User: The site on this target is easiest to recognize by a histidine on a helix, with a glutamate close by and oily residues around them. What protein is it, and what does the starting binder look like?

Model: It is a 3-hydroxyacyl-ACP dehydratase from Actinomycetes, and the sequence may be one domain of it. The binder is an 81-residue minibinder. The structures and binding outcomes discussed here are all computational predictions, not measurements, and only experiments could confirm them.
Target sequence: MITPLSGVVELRGPRSAVYRIEPREQVIEGHYPGFPIFPGVCIVECVHRSALTVSPVDRPIRLAAVISTRFVTPAFPGDELAIDLDWIRDGDGWRCVAEVTTERGRAALVRLRFEEGTS
Starting binder: MSEIEKIAKKDKKEQEKALKKFSKRKGIEIESDFDIPAEDANFPNYKKMPPYLLLLAALDAFKAGNKEKAIEILEEFEKRQ

The predicted pose of the binder on its target:
Amino acid sequence: MITPLSGVVELRGPRSAVYRIEPREQVIEGHYPGFPIFPGVCIVECVHRSALTVSPVDRPIRLAAVISTRFVTPAFPGDELAIDLDWIRDGDGWRCVAEVTTERGRAALVRLRFEEGTS
Amino acid sequence: MSEIEKIAKKDKKEQEKALKKFSKRKGIEIESDFDIPAEDANFPNYKKMPPYLLLLAALDAFKAGNKEKAIEILEEFEKRQ
């Protein structure tokens, strides 16, 4: 059970979640003590966790692709990430389109593809 | 020469293409541009990352020009295979 996140995503609605970045988020400390920016790859993990939590199906889904990411503004320890998801049927699977915002506005746009209950 | 070393010796544009091809063989596609946040010093502790995040972190490191870090990350990825 390996995760860079010290907290958990929490549901705010059927297609939304939040993640509070701890003031001393451990994932940040490894390479740049005292200069804390929440990494973009950890934002992707927050989206991934949110998608699994509000999955559009009852069966297991697995991440099959990172379609695209765009990082607009940095997120910092102590910020709350608001994560809003939209699900689009995509062949035999699903596309998840996520907008991540902080108090400063849009932090990221993330698009993932998931596959259902096969291997 | 290892596949990781071959990827690292390419120029940046070819590194990205090679890493995406590598990722696809490993079961996770990275399909379009992955923008890098501004600072390569912001890489998280990669030993806490699941495999798909290691691939993204390696891509970030290559795009930032830090091929030594990218190699370390991909070596961690392969240890878990």
The histidine is the target's H48, near E45. The binder's Y52, on its third helix, is modelled against both, with L53 and L56 further along the same helix. A binder loop, roughly residues 28 to 37, runs along the target strand from A64 to F71, and E29 and E31 there face the target's R113. The starting design is the first lead.

User: Take the binder's E29 and Y52. E29 pairs backbone to backbone with the target's A64 and V66, packs on A65 and forms a salt bridge with R113. Y52 hydrogen-bonds to E45 and H48 and packs on them and L63. What happens with E to M at position 29 and Y to S at position 52?

Model: This variant is far less likely to bind, by the model, so the starting design remains the current lead. Neither new residue settles into a reliable modelled position. Methionine has no charge to offer R113, and serine has no ring to cover the helix, which may be why, but the two changes can't be separated.

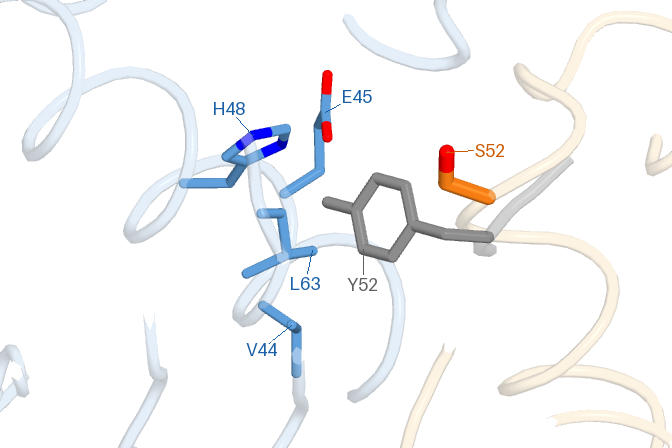
Close-up of Y to S at position 52, laid onto the earlier design's pose, with the old side chain gray, the new one orange and the target's V44, E45, H48 and L63 blue. Only one of the repeated predictions is pictured each time, with dashes for its possible hydrogen bonds; the discussion ignores those that don't recur across predictions.

User: Now the neighbors on that helix: L to V at position 53 and L to Q at position 56. What do the leucines do in the lead?

Model: L53 packs on the target's P4, V41 and E45, and L56 on V66. With both replaced, the variant strongly underperforms the lead in silico, and the lead is kept. Again the model gives no dependable placement for either residue. Valine is smaller and glutamine is polar, so a weaker oily contact is a fair guess.

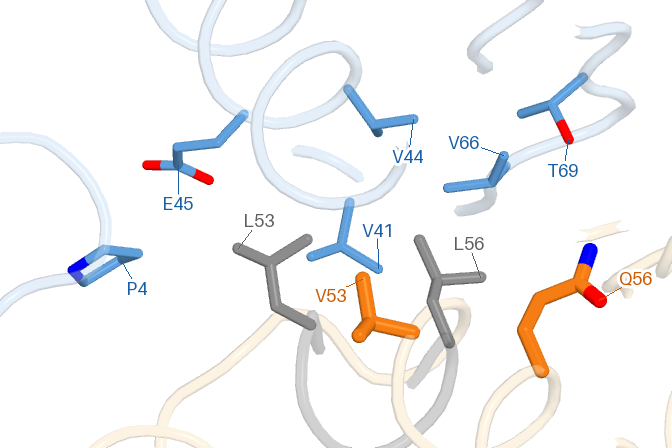
Close-up of L to V at position 53 and L to Q at position 56, with the target's P4, V41, V44, E45, V66 and T69.

User: What about I to F at position 36 with Y to W at position 52? I36 has no steady contact, while Y52 has the E45 and H48 contacts described earlier.

Model: Predicted affinity is higher, and this variant becomes the current lead. W52 gives up the hydrogen bonds but packs on V44, E45, H48, L63 and V66. F36 only grazes V41 and F71. Nearby, the binder's F34 gains S68 and L56 gains V41, though D35 loses R70. The broader aromatic surface at 52 may help, but F36 arrived with it and could share the effect.

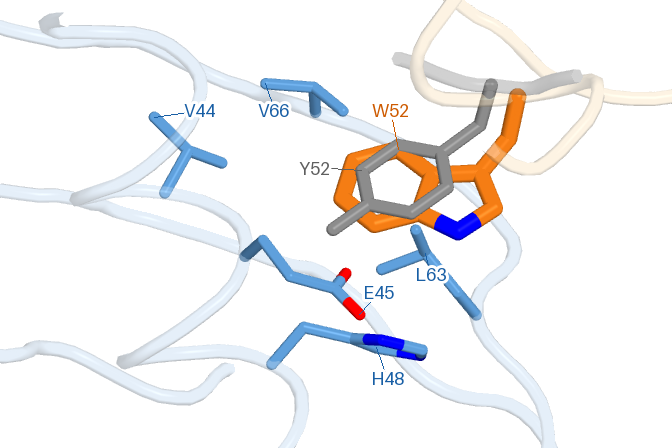
Close-up of Y to W at position 52, with the target's V44, E45, H48, L63 and V66.

User: From that lead, try I to L at position 30 and D to N at position 35. I30 lightly touches V66, and D35 pairs with T69 through its backbone.

Model: The variant outperforms the lead in silico and replaces it. L30 now packs properly on V66. N35 keeps the T69 pairing, packs on R70, and its side chain hydrogen-bonds to the backbone of F71. Asparagine is polar without being charged, which may suit this strand edge, but the predictions don't say which change matters more.

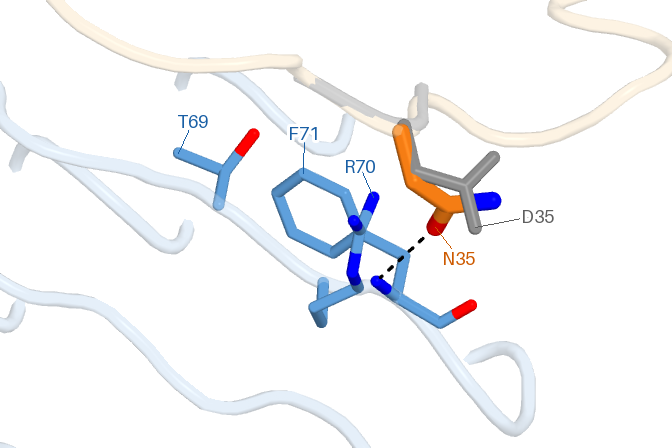
Close-up of D to N at position 35, with the target's T69, R70 and F71.

User: Next, M to F at position 49 and W back to Y at position 52. M49 packs on the target's P4, and W52 covers V44, E45, H48, L63 and V66.

Model: This pair is predicted to improve binding, so it is carried forward. F49 reaches P4, V41 and C42. Y52 regains a hydrogen bond to E45 and still packs on E45, H48, L63 and V66, though not V44. I28 loses its contacts with L63 and A64. A likely reason is the larger oily surface at 49, with tyrosine's mix of ring and polar group as another candidate.

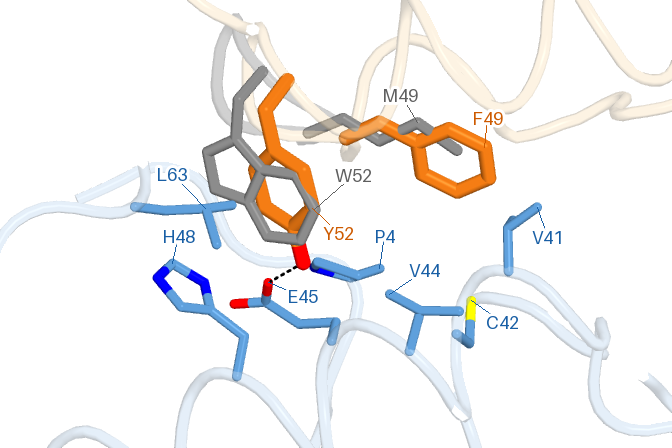
Close-up of W to Y at position 52 and M to F at position 49, with the target's P4, V41, C42, V44, E45, H48 and L63.

User: Does E29 tolerate an oily residue? Say E to L at position 29, together with L to V at position 56, where the leucine now packs on V41 and V44.

Model: Predicted affinity decreases, and the lead stays. L29 keeps the backbone pairing and A65 but not the salt bridge with R113. V56 merely brushes V41 and V66, and F49 loses C42. The lost charge pair and the smaller side chain at 56 could each contribute.

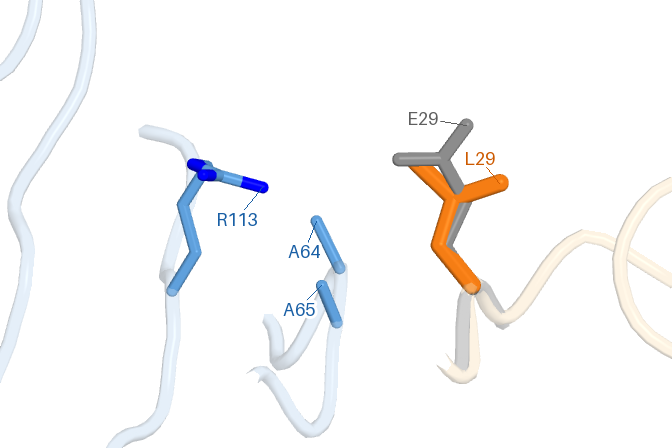
Close-up of E to L at position 29, with the target's A64, A65 and R113.

User: Then reverse the charge: E to K at position 29, with P to V at position 44. The proline packs on the target's H31.

Model: Predicted affinity is about level with the lead, which is retained. K29 holds the backbone pairing and A65 without the salt bridge, and the binder's new valine packs on G30 instead of H31. A positive charge near R113 might be expected to cost something. The contacts don't explain why no net cost appears.

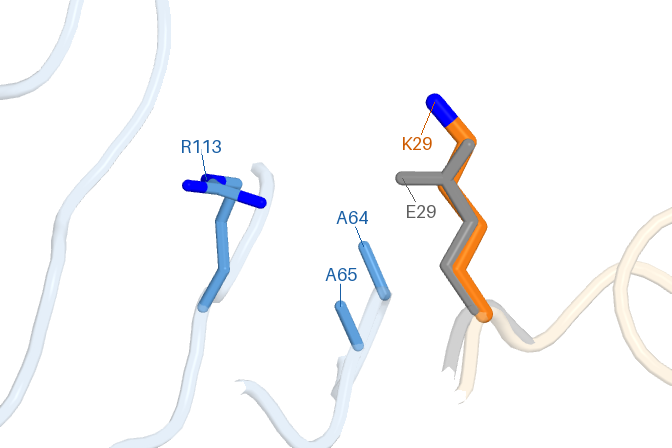
Close-up of E to K at position 29, with the target's A64, A65 and R113.

User: What about G to W at position 27 and N to I at position 35? G27 hydrogen-bonds through its backbone to R62. N35 pairs with T69 and packs on R70.

Model: By the model, this variant is far less likely to bind, so the lead is unchanged. W27 finds no steady contact, and the R62 hydrogen bond is gone. I35 actually pairs with both T69 and F71 and still packs on R70. That makes the bulky ring at 27 the likelier problem, though nothing isolates it.

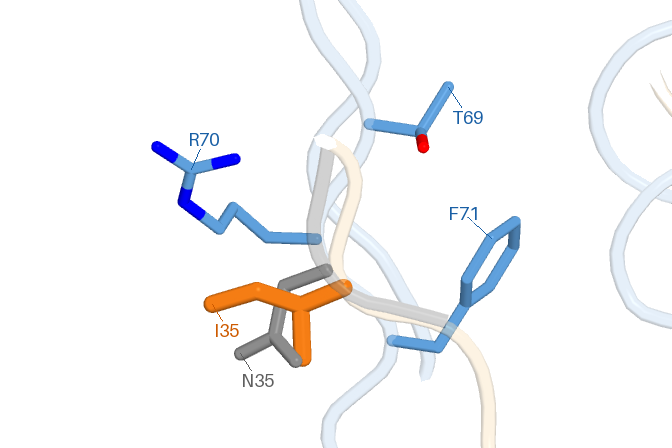
Close-up of N to I at position 35, with the target's T69, R70 and F71.

User: Would a larger ring help at position 56? Consider L to W there, with N to M at position 42, where the asparagine only skims H31.

Model: The variant falls well short of the lead in silico, and the lead holds. W56 packs on V41 and F71 but loses V44. Around it, F34 loses I67, F36 loses F71 and F49 loses C42, while M42 touches nothing steadily. Tryptophan may be too big for this spot, pushing neighbors off their contacts.

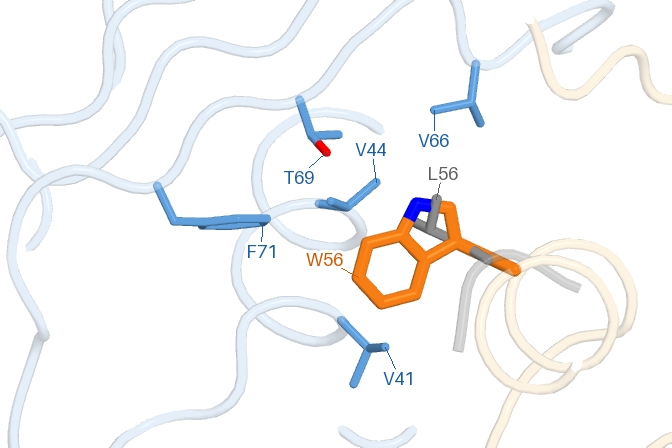
Close-up of L to W at position 56, with the target's V41, V44, V66, T69 and F71.

User: Now E to D at position 39 and P to M at position 50. E39 hydrogen-bonds through its backbone to Y32 and packs on I37, and P50 packs on P4.

Model: Predicted affinity is much lower, and the lead remains. Neither residue has a trustworthy modelled position, so there are no new contacts to read. Methionine is more flexible than proline, and that may matter, but the size of the drop is unexplained.

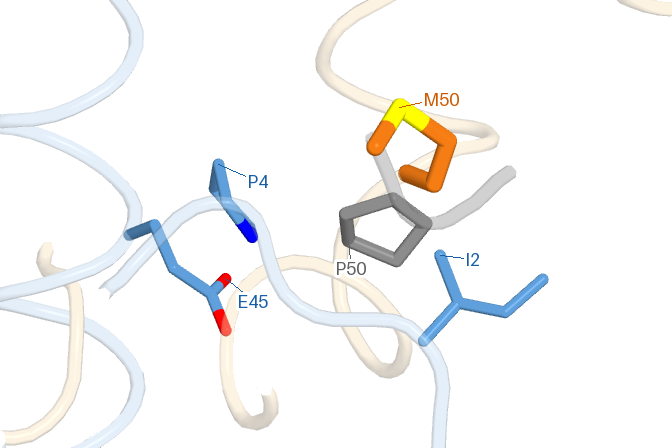
Close-up of P to M at position 50, laid onto the earlier design's pose, with the target's I2, P4 and E45.

User: Suppose position 39 goes from E to Y instead, and position 80 from R to Q. R80 packs on the target's I2.

Model: The model sees essentially no difference in binding, so the lead is kept. Y39 bonds through its backbone to H31 and Y32 and packs on I37 and P74. Q80 still rests on I2. N42 gains backbone hydrogen bonds to H31 and Y32, but F36 loses F71. Those gains and losses may offset each other.

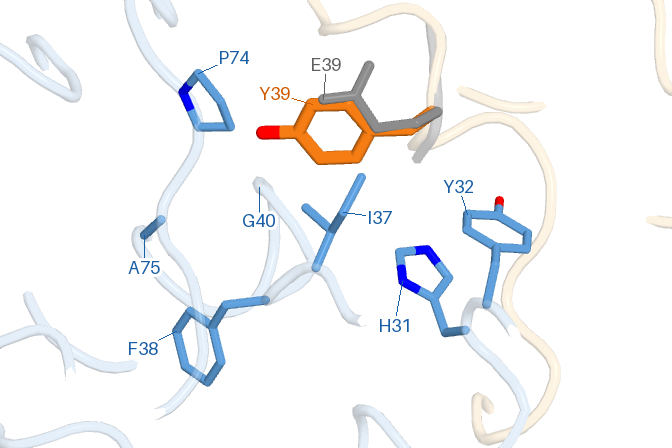
Close-up of E to Y at position 39, with the target's H31, Y32, I37, F38, G40, P74 and A75.

User: How about F to K at position 34 and L to Y at position 53? F34 packs along V66, I67, S68 and T69, and L53 packs on V41.

Model: Binding is predicted to be severely impaired, and the lead stands. The model can't place either new side chain with confidence. Lysine puts a charge where an oily ring lay along the strand, a plausible cause, but tyrosine at 53 may add to it.

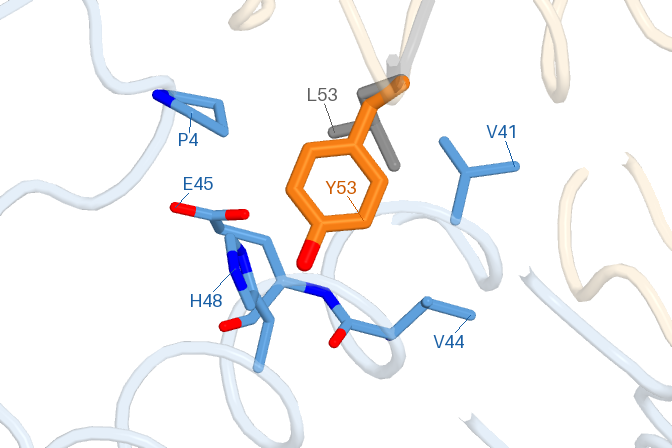
Close-up of L to Y at position 53, laid onto the earlier design's pose, with the target's P4, V41, V44, E45 and H48.

User: Could a charge at 49 engage E45? Take F to R at position 49, along with E to F at position 29. F49 packs on P4, V41 and C42.

Model: R49 does form a salt bridge with E45, yet the variant is far less likely to bind, by the model. The lead doesn't change. R49 also hydrogen-bonds to the backbone of T3, but it gives up P4, V41 and C42 and lies near another positive charge. Y52 loses its hydrogen bond to E45, and F29 lacks the link to R113. The new charge pair may not repay the lost oily contact.

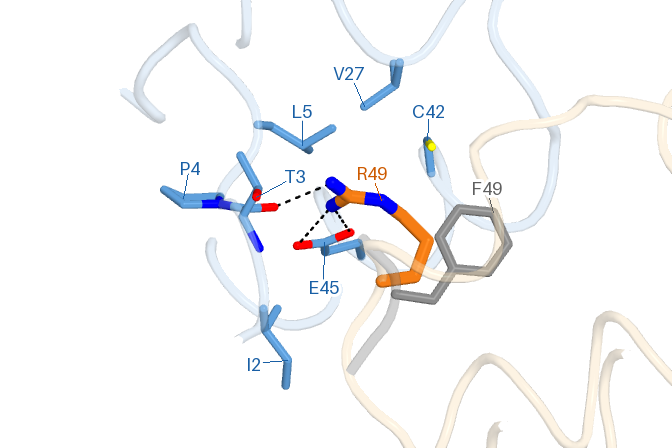
Close-up of F to R at position 49, with the target's I2, T3, P4, L5, V27, C42 and E45.

User: Next, D to Y at position 40 and P to T at position 44. D40 packs on P39, and its side chain hydrogen-bonds to the backbone of G40. P44 packs on H31.

Model: Predicted affinity barely moves, and the lead is retained. Y40 pairs with G40 through its backbone, packs on G40, F71, T73 and P74, and bonds through its side chain to the backbone of T73. T44 makes no steady contact, F43 loses V41 and F49 loses C42. The tyrosine's wider contact may be balanced by those losses.

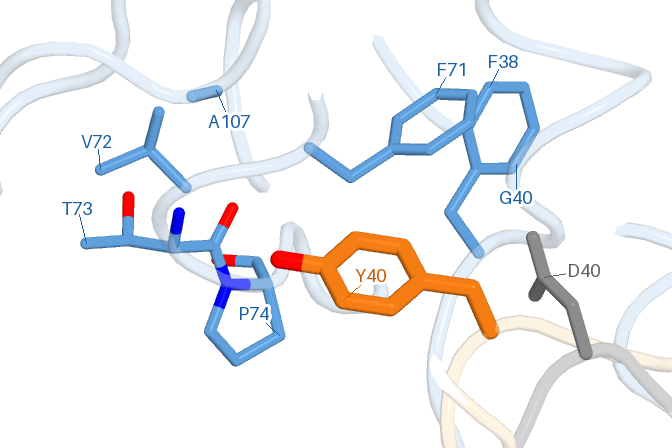
Close-up of D to Y at position 40, with the target's F38, G40, F71, V72, T73, P74 and A107.

User: Is leucine enough at position 49? Try F to L there, with I to L at position 28, where the isoleucine lightly touches L63 and A64.

Model: The variant underperforms in silico, so the lead is kept. L28 packs well on L63, A65 and V66. L49 holds P4 and V41 but not C42, while F36 loses F71 and Y52 loses V66. The smaller side chain at 49 may leave the pocket less filled.

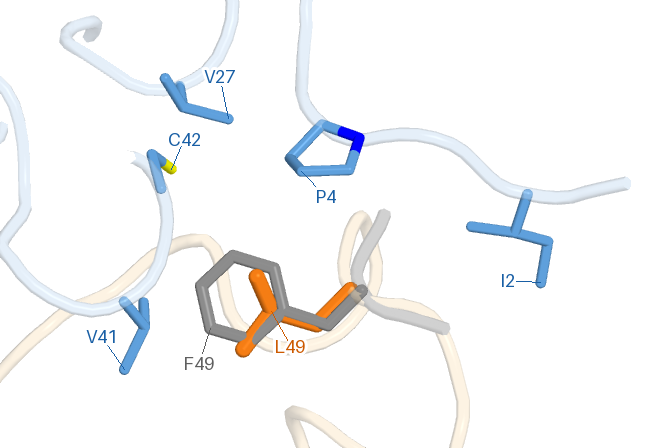
Close-up of F to L at position 49, with the target's I2, P4, V27, V41 and C42.

User: And D to P at position 33 with F to L at position 36? D33 pairs with T69 through its backbone, and F36 packs on F71.

Model: Predicted affinity is lower, and the lead stays put. P33 and L36 both make only faint contacts, and E29 and E31 lose their salt bridges with R113. Proline is poorly suited to strand pairing, and leucine lacks the ring that met F71, so either could be responsible.

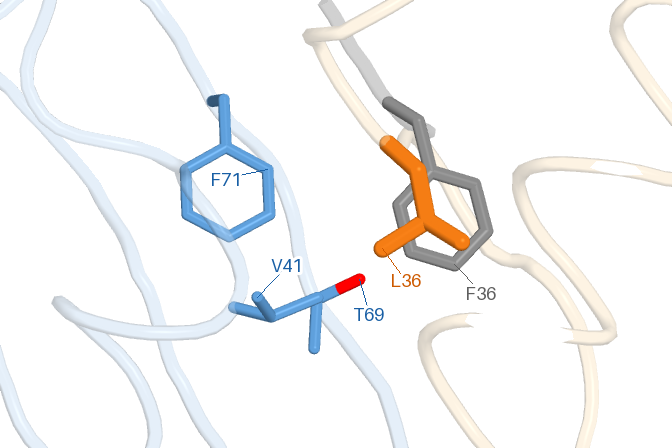
Close-up of F to L at position 36, with the target's V41, T69 and F71.

User: Let's test both acids facing R113: E to R at position 29 and E to D at position 31. E31 pairs with V66, packs on A65 and I67, and shares the salt bridge to R113.

Model: The variant is predicted to bind about as well as the lead, which remains in place. R29 keeps its backbone pairing and A65 but sits near R113 with the same charge. D31 keeps V66 and I67 and loses both A65 and the salt bridge. The retained backbone pairing may matter more than the charges here.

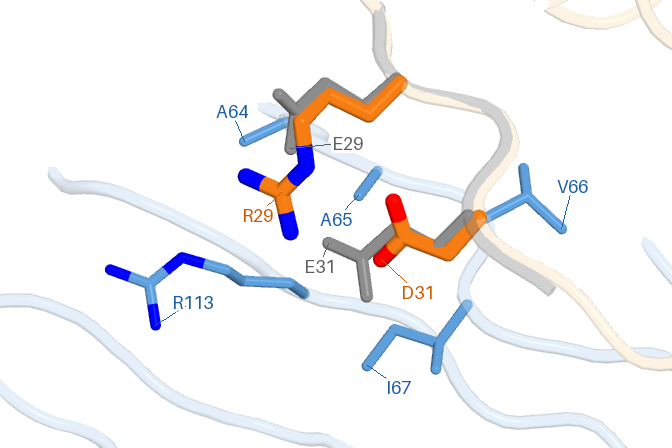
Close-up of E to R at position 29 and E to D at position 31, with the target's A64, A65, V66, I67 and R113.

User: What of G to K at position 27 and L to I at position 53? The lead has G27's backbone bond to R62 and L53 against V41.

Model: Predicted affinity decreases, and the lead is unchanged. I53 touches V41, V44 and E45, more widely than leucine did. K27, however, only brushes R62 and A64 without the backbone bond, F49 loses C42 and Y52 loses V66. Lysine's positive charge beside R62 is a possible cause.

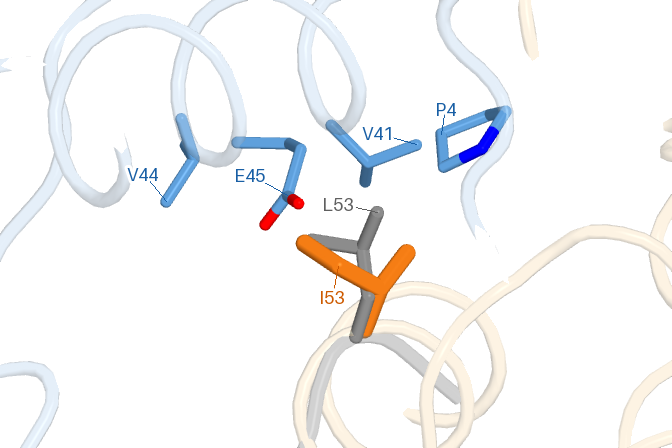
Close-up of L to I at position 53, with the target's P4, V41, V44 and E45.

User: Now D to L at position 40 and L to Y at position 56. D40 has its P39 and G40 contacts, and L56 packs on V41 and V44. What does the model say?

Model: It says this variant is far less likely to bind, so the lead is kept. Y56 packs on V66 and bonds through its side chain to that residue's backbone, but leaves V41 and V44. L40 moves to V41. S32 loses its pairing with I67, and F34 loses I67 too. The larger, more polar side chain at 56 may disturb the loop, though L40 could contribute.

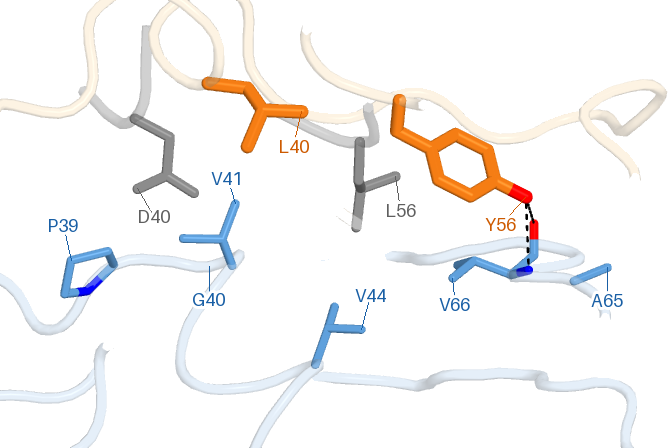
Close-up of L to Y at position 56 and D to L at position 40, with the target's P39, G40, V41, V44, A65 and V66.

User: Which design ends up best?

Model: The one with F49 and Y52 is the overall best, and its predicted affinity is much higher than the starting design's. It differs from the start by L30, N35, F36 and F49; position 52 is tyrosine in both.
Final binder: MSEIEKIAKKDKKEQEKALKKFSKRKGIELESDFNFPAEDANFPNYKKFPPYLLLLAALDAFKAGNKEKAIEILEEFEKRQ

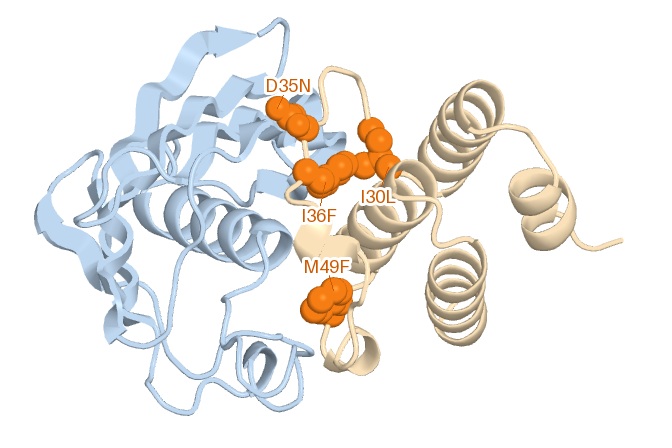
The whole final complex, with the target pale blue, the binder pale orange and the side chains that differ from the start as orange spheres.

User: So what does this target want from a binder?

Model: The predictions favor an aromatic residue at 52 over E45, H48 and L63. Both tyrosine and tryptophan appear in leads, while serine came with a large drop. At 49 they favor phenylalanine against P4, V41 and C42, and variants with leucine or arginine there do worse. Leucine looks best at 53 and 56, since every variant replacing either one falls behind, though always with a second change.

Along the strand, the binder's loop should keep its backbone pairing with A64 through T69. The predictions favor leucine at 30, asparagine at 35, and phenylalanine at 34 and 36. Keep glycine at 27, where both larger residues accompany losses, and avoid proline at 33.

Some positions look forgiving. Lysine or arginine at 29 leaves predictions about level, so the salt bridge to R113 seems optional, although variants with oily residues there do worse alongside other changes. Position 44 accepts valine or threonine, 39 and 40 accept tyrosine, and 80 accepts glutamine. Above all, avoid trading oily contact for charge at 34 or 49, or putting bulky rings at 56. Because changes came in pairs, these are leads for single-change tests, not settled rules.